Side-chain choices for a minibinder against RecX

The binder covers a mostly helical surface of the regulatory protein RecX from Alcaligenaceae, where exposed proline, alanine, isoleucine and tryptophan side chains lie among arginines, lysines and glutamates. It is a 75-residue minibinder that meets this surface with two helices and a C-terminal loop. All structures and binding effects here come from prediction, and none from the bench.

Target sequence: MAGSTDDDFEQLAPDAADGQRRGFSRTGPSLKARAIGYLSRREHSRAELQRKLAPHTNPDDPDELTRVLDELEREKWQSNQRFAQSLVHRRAPKKGAAVVVQELRRHGVADDDVAAIHDQLRATEYDRAKAVWLRKFGAPPADSKEYARQMRFLASRGFSPAILRQILGDLDDFLE

Starting binder: SDDDLTPEEKREKALRKYLVRYLKDMDRLAKRLRDLVEKGGSRAQMLEVLDIMEDLTGLAKEYVENGDPKDDEDD

Predicted structure:
Amino acid sequence: MAGSTDDDFEQLAPDAADGQRRGFSRTGPSLKARAIGYLSRREHSRAELQRKLAPHTNPDDPDELTRVLDELEREKWQSNQRFAQSLVHRRAPKKGAAVVVQELRRHGVADDDVAAIHDQLRATEYDRAKAVWLRKFGAPPADSKEYARQMRFLASRGFSPAILRQILGDLDDFLE
Amino acid sequence: SDDDLTPEEKREKALRKYLVRYLKDMDRLAKRLRDLVEKGGSRAQMLEVLDIMEDLTGLAKEYVENGDPKDDEDD
């Protein structure tokens, strides 16, 4: 034991250090470890991590969650930009631009990033809506009842009315 | 492709994906720990990294033993 740096050992208060140094603590994994575990499964937004971590916070340290979320972002474990790209990849094959953009906004993705994604989603919306329609229905509606059913299904997925009319045609073609 | 997989094959694929990401996280944490050791980091910094590694390993063990916890793939 030739070291003379015993002062480095005192970065944590004894009481707090004892509780935090037990690894799998008396109350479970640390907030940061839980967050890294979530991020190992997929990207998460800051807001999403805040919601998932909140039940595990220590009331005696009200700034802990904010501090951990800031650390995760600074160390690049978490990124709203990566989350946004991951969300688009997962949702866009099945959802229209409006629904995806609304979800991105709920997660607090920056307005400039949302706007750029919205433009990209609009450019591909017909092809994506057509693919969903082919998988779900695969045939044009035979009457006005089926037209309404197909229109309602695709609209509920967030595809724009103009796109849906390009796929299904006008209702007037089915009215007598 | 994924639509051809049985439920058991889907679970095995998810387990492999999880463990690959776990190993990447551990590589990153091991690199940080090595840097702290080589550059004279504090014991508190080293313990913080070690504690995270221990906690992540515990979570990975639970996943291998019990499968994916239903924790929120809320769509």

Each mutant is compared with the baseline, meaning the best design so far, and every substitution is in the binder.

The first mutant is p.Leu47Asp, in helix 2, where the leucine only grazes target Arg21. It comes out level in the prediction, so leucine stays. The aspartate finds no lasting partner, while the binder's own Arg21 gains a hydrogen bond to the backbone of target Leu39. The leucine's contact probably contributes little.

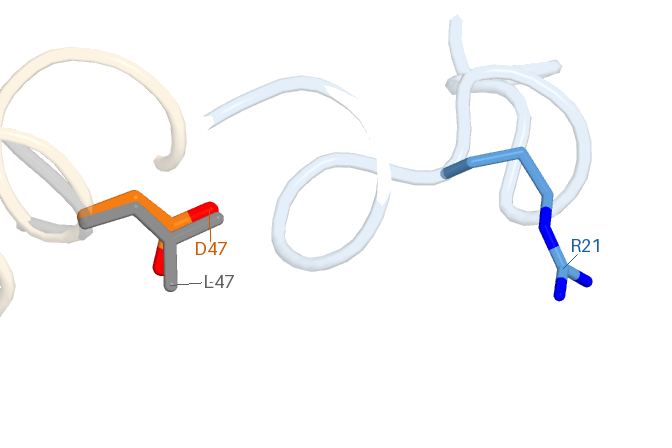
The p.Leu47Asp site near target Arg21, with the old side chain gray, the new one orange and target residues blue. Only one of the repeated predictions is pictured each time, with dashes for its possible hydrogen bonds; the text follows the consensus of the predictions, so the two can differ.

At the binder's C-terminus, p.Asp75Gln replaces an aspartate that forms a salt bridge with target Arg91. Predicted binding is essentially unchanged, and the baseline stands. The glutamine hydrogen-bonds to that arginine through its own backbone, which suggests that a charged side chain is optional here.

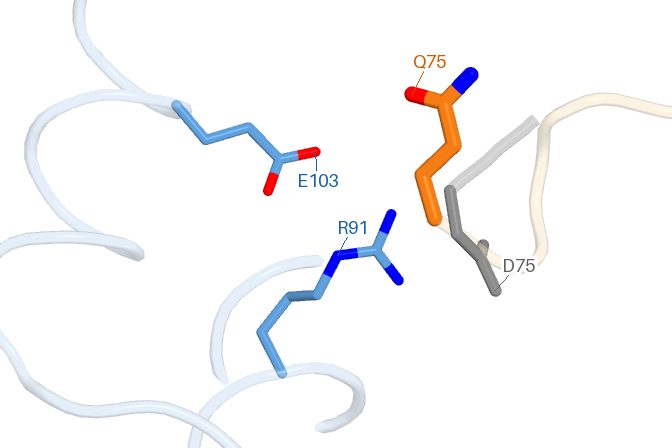
The p.Asp75Gln substitution with target Arg91 and Glu103.

Next is p.Ser42Arg, in the loop between the binder's helices, where the serine has no consistent contact with RecX. The mutant scores about level with the baseline and is set aside. Arginine does not engage the target either, so the added length and charge apparently go unused.

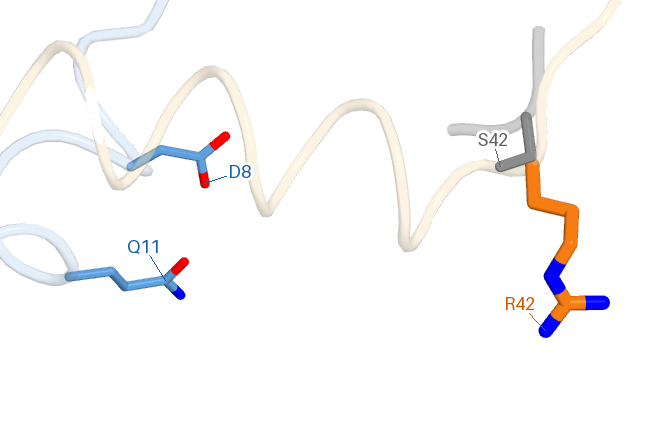
The p.Ser42Arg substitution with target Asp8 and Gln11.

In the C-terminal loop, p.Asp68Trp replaces an aspartate salt-bridged to target Arg41. The modelled interaction gets weaker, and the substitution is dropped. The binder cannot be placed reliably, so the tryptophan's contacts are unknown. One possibility is that the bulky, rigid indole fits too poorly to make up for the lost charge pair.

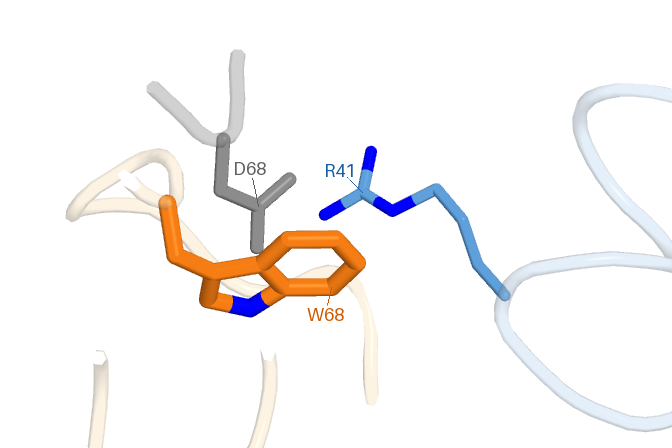
The p.Asp68Trp substitution with target Arg41.

On helix 1, p.Asp25Leu changes a residue that hydrogen-bonds to target Ser40 and rests against target Trp77. This mutant comes out behind in the prediction and is not kept. Its position on RecX is uncertain. Leucine gives up the hydrogen bond, and its shape may be awkward for the space between those target residues.

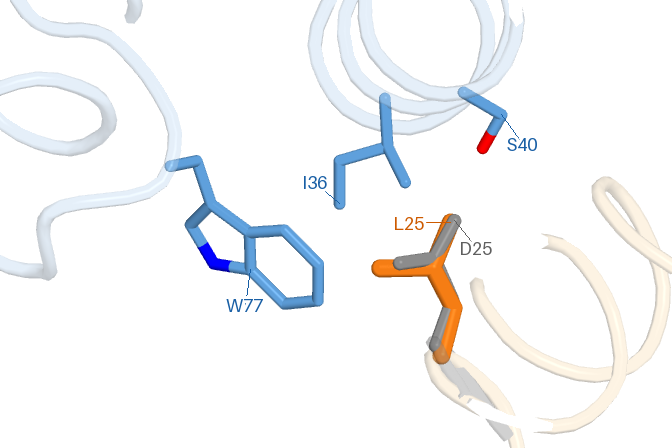
The p.Asp25Leu mutant laid onto the baseline pose, with target Ile36, Ser40 and Trp77.

With p.Leu47Ala, the helix 2 leucine that brushes target Arg21 is trimmed to a methyl group. Expected affinity hardly moves, and the baseline is retained. Alanine makes no persistent contact, and binder Arg21 again picks up the backbone of target Leu39. Since both aspartate and alanine are tolerated, this position looks peripheral.

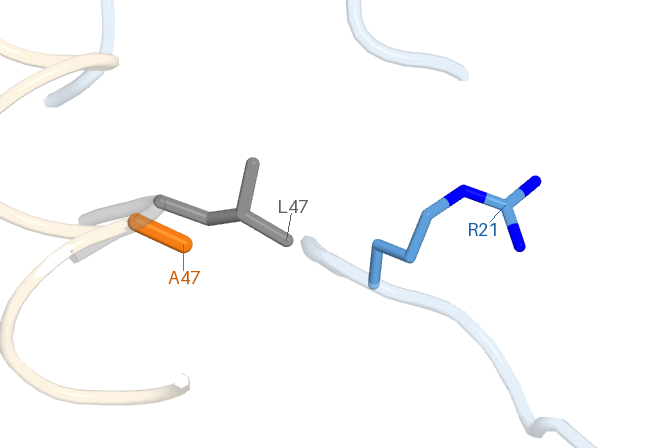
The p.Leu47Ala substitution with target Arg21.

The substitution p.Asp25Val returns to the helix 1 aspartate that bonds to target Ser40 and leans on target Trp77. It comes out ahead in the prediction and becomes the baseline. Valine nestles against both residues. Greasiness alone cannot explain this, given the leucine result. More likely the site suits a compact nonpolar group, and valine, which branches closer to the backbone, fits where the longer leucine does not.

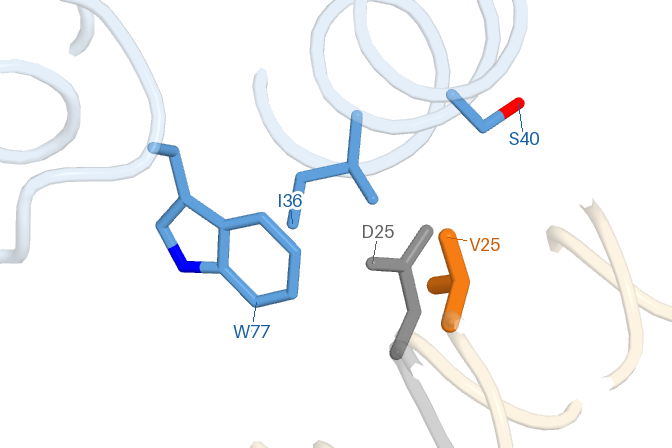
The p.Asp25Val substitution with target Ile36, Ser40 and Trp77.

On the Val25 background, p.Glu73Gln neutralizes a loop glutamate that only skims target Arg42 and Arg91. The prediction is about even, so glutamate remains. Glutamine holds no regular contact, the binder shifts, and binder Asp72 loses its salt bridge to target Arg42. That these changes cost so little suggests an adaptable tail.

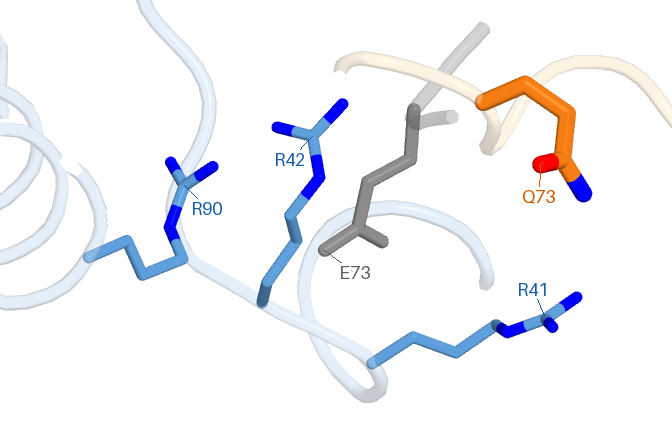
The p.Glu73Gln substitution with target Arg41, Arg42 and Arg90.

The mutant p.Glu73Asp shortens the same glutamate, at the fringe of target Arg42 and Arg91, while keeping its charge. Modelled binding stays much the same, and it is not adopted. In a shifted pose, the aspartate lies against target Arg42 and forms a salt bridge with it, while binder Asp72 loses its bridges to target Arg42 and Lys52. The gain and losses may simply cancel.

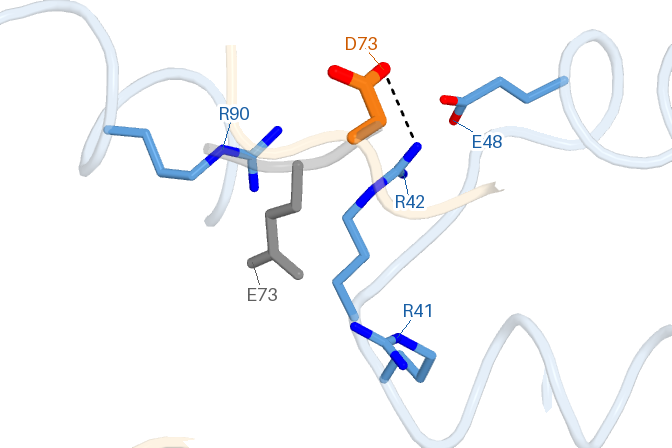
The p.Glu73Asp substitution with target Arg41, Arg42, Glu48 and Arg90.

Back on helix 1, p.Arg21Phe replaces an arginine that lies along target Ser40 and Arg41 and hydrogen-bonds to the latter's backbone. It scores far below the baseline, and arginine is retained. No dependable binding geometry emerges. A phenyl ring cannot donate that hydrogen bond and lacks arginine's flexible reach, either of which could account for the drop.

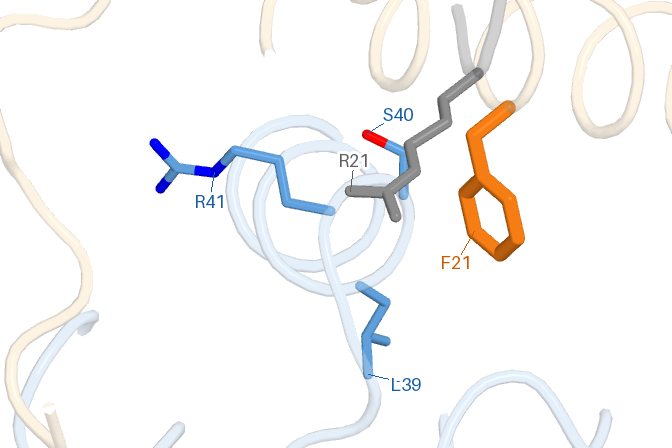
The p.Arg21Phe substitution with target Leu39, Ser40 and Arg41.

In helix 2, p.Glu48Ile removes a glutamate with mixed surroundings: it forms a salt bridge with target Lys32 but sits near the like charge of target Glu71. The change is expected to reduce affinity sharply and is discarded. The model cannot settle on a placement for the binder. Plausibly the attraction to the lysine outweighs the nearby repulsion, and isoleucine is a poor match for such a charged patch.

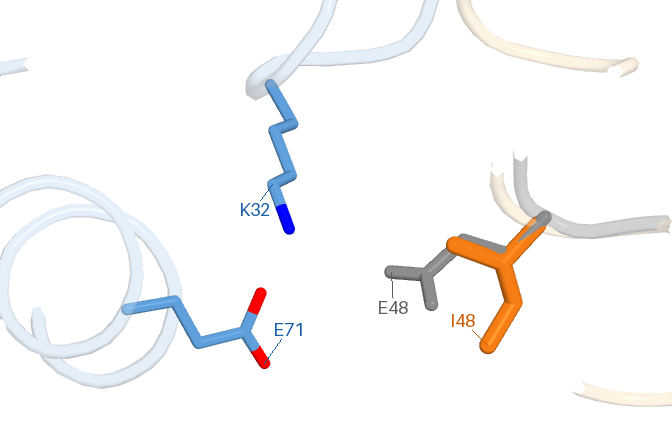
The p.Glu48Ile mutant laid onto the baseline pose, with target Lys32 and Glu71.

The substitution p.Tyr18Trp enlarges a helix 1 ring that sits against target Arg41. The modelled interaction gets weaker, so tyrosine stays. Tryptophan keeps that contact and adds a hydrogen bond to the backbone of target Ser40, but the binder moves and its Asp55 loses touch with target Ala33. A local gain seems to be paid for by a poorer fit elsewhere.

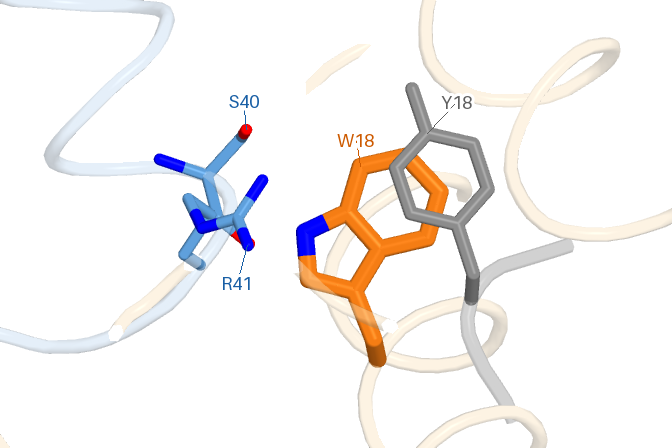
The p.Tyr18Trp substitution with target Ser40 and Arg41.

Further along helix 1, p.Leu29Lys exchanges a leucine that presses against target Trp77. It comes out far behind in the prediction and is not carried forward. The resulting complex is too uncertain to read contacts from. The likely problem is that a charged group, costly to shield from water, replaces a nonpolar partner for the indole.

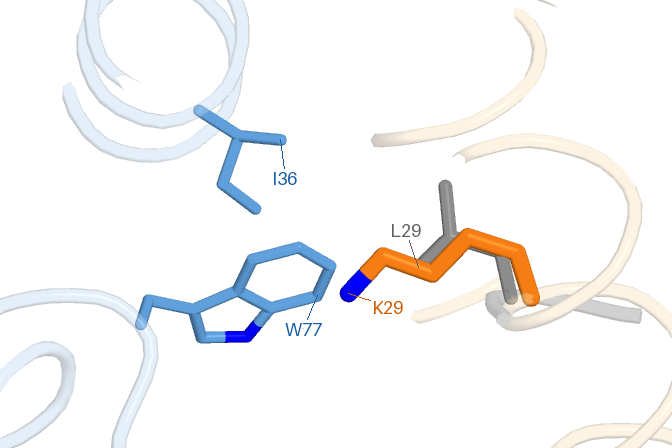
The p.Leu29Lys mutant laid onto the baseline pose, with target Ile36 and Trp77.

With p.Ile52Glu, the residue changed is a helix 2 isoleucine in contact with target Lys32 and Ala33. The modelled interaction gets much weaker, and isoleucine is kept. There is no trustworthy pose for the mutant. Although glutamate might seem a natural partner for lysine, this position probably needs to cover nonpolar surface, such as the lysine's hydrocarbon stem and the alanine's methyl group.

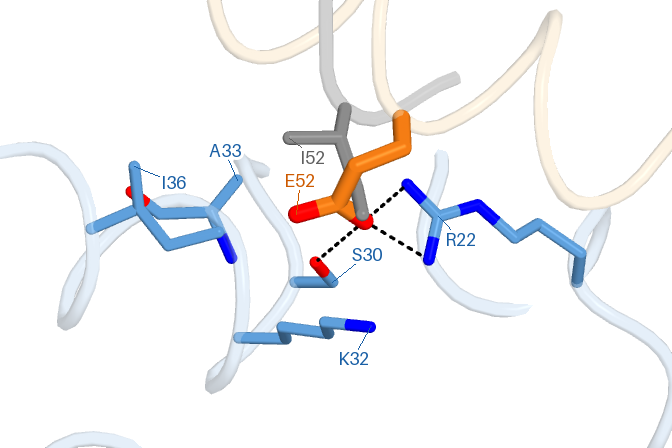
The p.Ile52Glu substitution with target Arg22, Ser30, Lys32, Ala33 and Ile36.

One helical turn along, p.Asp55Tyr replaces an aspartate that touches target Pro29 and Ala33 and hydrogen-bonds to the backbone of target Ser30. It scores far above the baseline and is carried forward with Val25. Tyrosine lies against the same proline and alanine, without the hydrogen bond. Elsewhere, binder Arg21 reaches target Arg42, the backbone of binder Asp75 bonds to target Arg91, and binder Asp72 loses its bridge to target Arg42. Aromatic rings often sit well on proline, so better coverage of this nonpolar patch is a reasonable explanation.

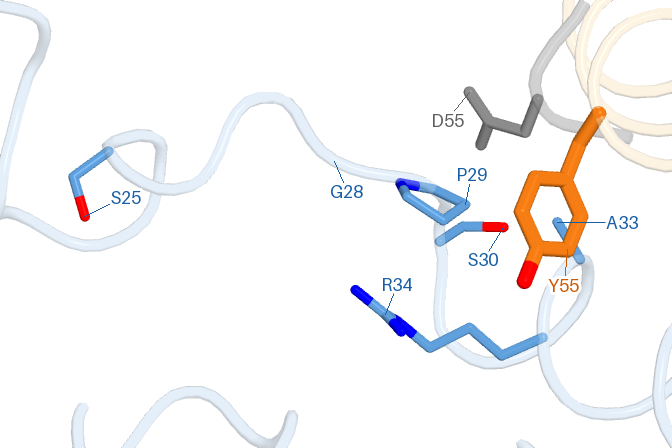
The p.Asp55Tyr substitution with target Ser25, Gly28, Pro29, Ser30, Ala33 and Arg34.

The mutant p.Asp68Leu revisits the loop aspartate that pairs with target Arg41. It is expected to enhance affinity and joins the baseline. Leucine rests against that arginine, which also gains a hydrogen bond to the backbone of binder Pro69. Binder Tyr18 now touches target Ser40, binder Asp72 regains its bridge to target Arg42, and binder Asp75 loses its backbone bond to target Arg91. Taken with the tryptophan result, this suggests that a medium-sized nonpolar side chain seats the loop better than either an acid or a large ring.

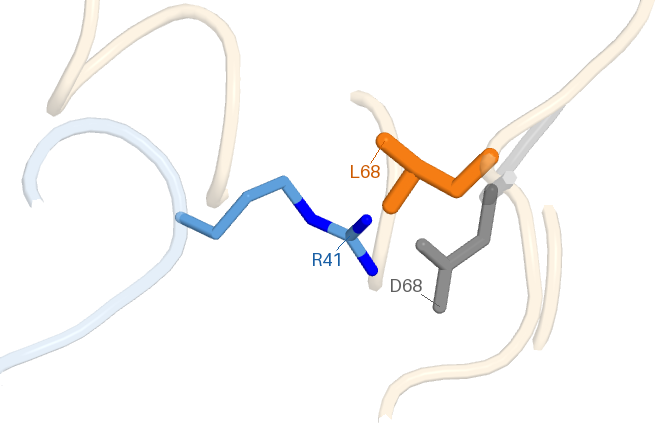
The p.Asp68Leu substitution with target Arg41.

Near the start of helix 2, p.Arg43His alters an arginine with no sustained target contact. The prediction shows no real difference, and arginine stays. Histidine also remains unengaged, as would be expected of a position outside the interface. Binder Glu73 comes near the like charge of target Glu103, at no evident cost.

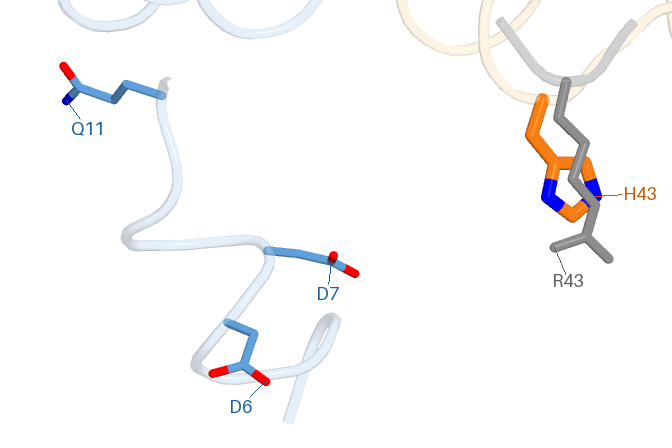
The p.Arg43His substitution with target Asp6, Asp7 and Gln11.

The best design overall is p.Asp25Val/p.Asp55Tyr/p.Asp68Leu. It comes out far ahead of the starting binder in the prediction, and its interface is modelled with confidence.

Final binder: SDDDLTPEEKREKALRKYLVRYLKVMDRLAKRLRDLVEKGGSRAQMLEVLDIMEYLTGLAKEYVENGLPKDDEDD

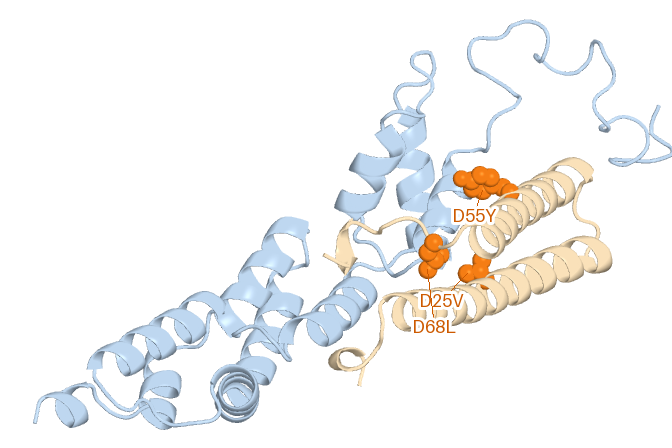
The whole final complex, with the target pale blue, the binder pale orange and side chains that differ from the start as orange spheres.

For this face of RecX, the predictions favor nonpolar side chains of well-matched size. On binder helix 1, that means a compact Val25 against target Ser40 and Trp77, with binder Leu29 on the same tryptophan. On helix 2, it means Ile52 over target Lys32, Ala33 and Ile36, and an aromatic Tyr55 over target Pro29 and Ala33. Binder Tyr18 and Leu68 both lie against target Arg41, a reminder that a target arginine need not always be met with an acid.

The predictions also favor keeping certain charges. Binder Arg21 ends up bonded to the backbone of target Leu39 and salt-bridged to target Glu43. Binder Glu48 is strongly preferred to isoleucine, although its bridge to target Lys32 is absent from the final model, so the contacts do not fully explain why. Binder positions 42, 43, 47, 73 and 75 tolerate the substitutions tried. What to avoid, going by the predictions, is charge at binder positions 29 and 52, nonpolar replacements at 21 and 48, and extra bulk such as leucine at 25 or tryptophan at 18 and 68.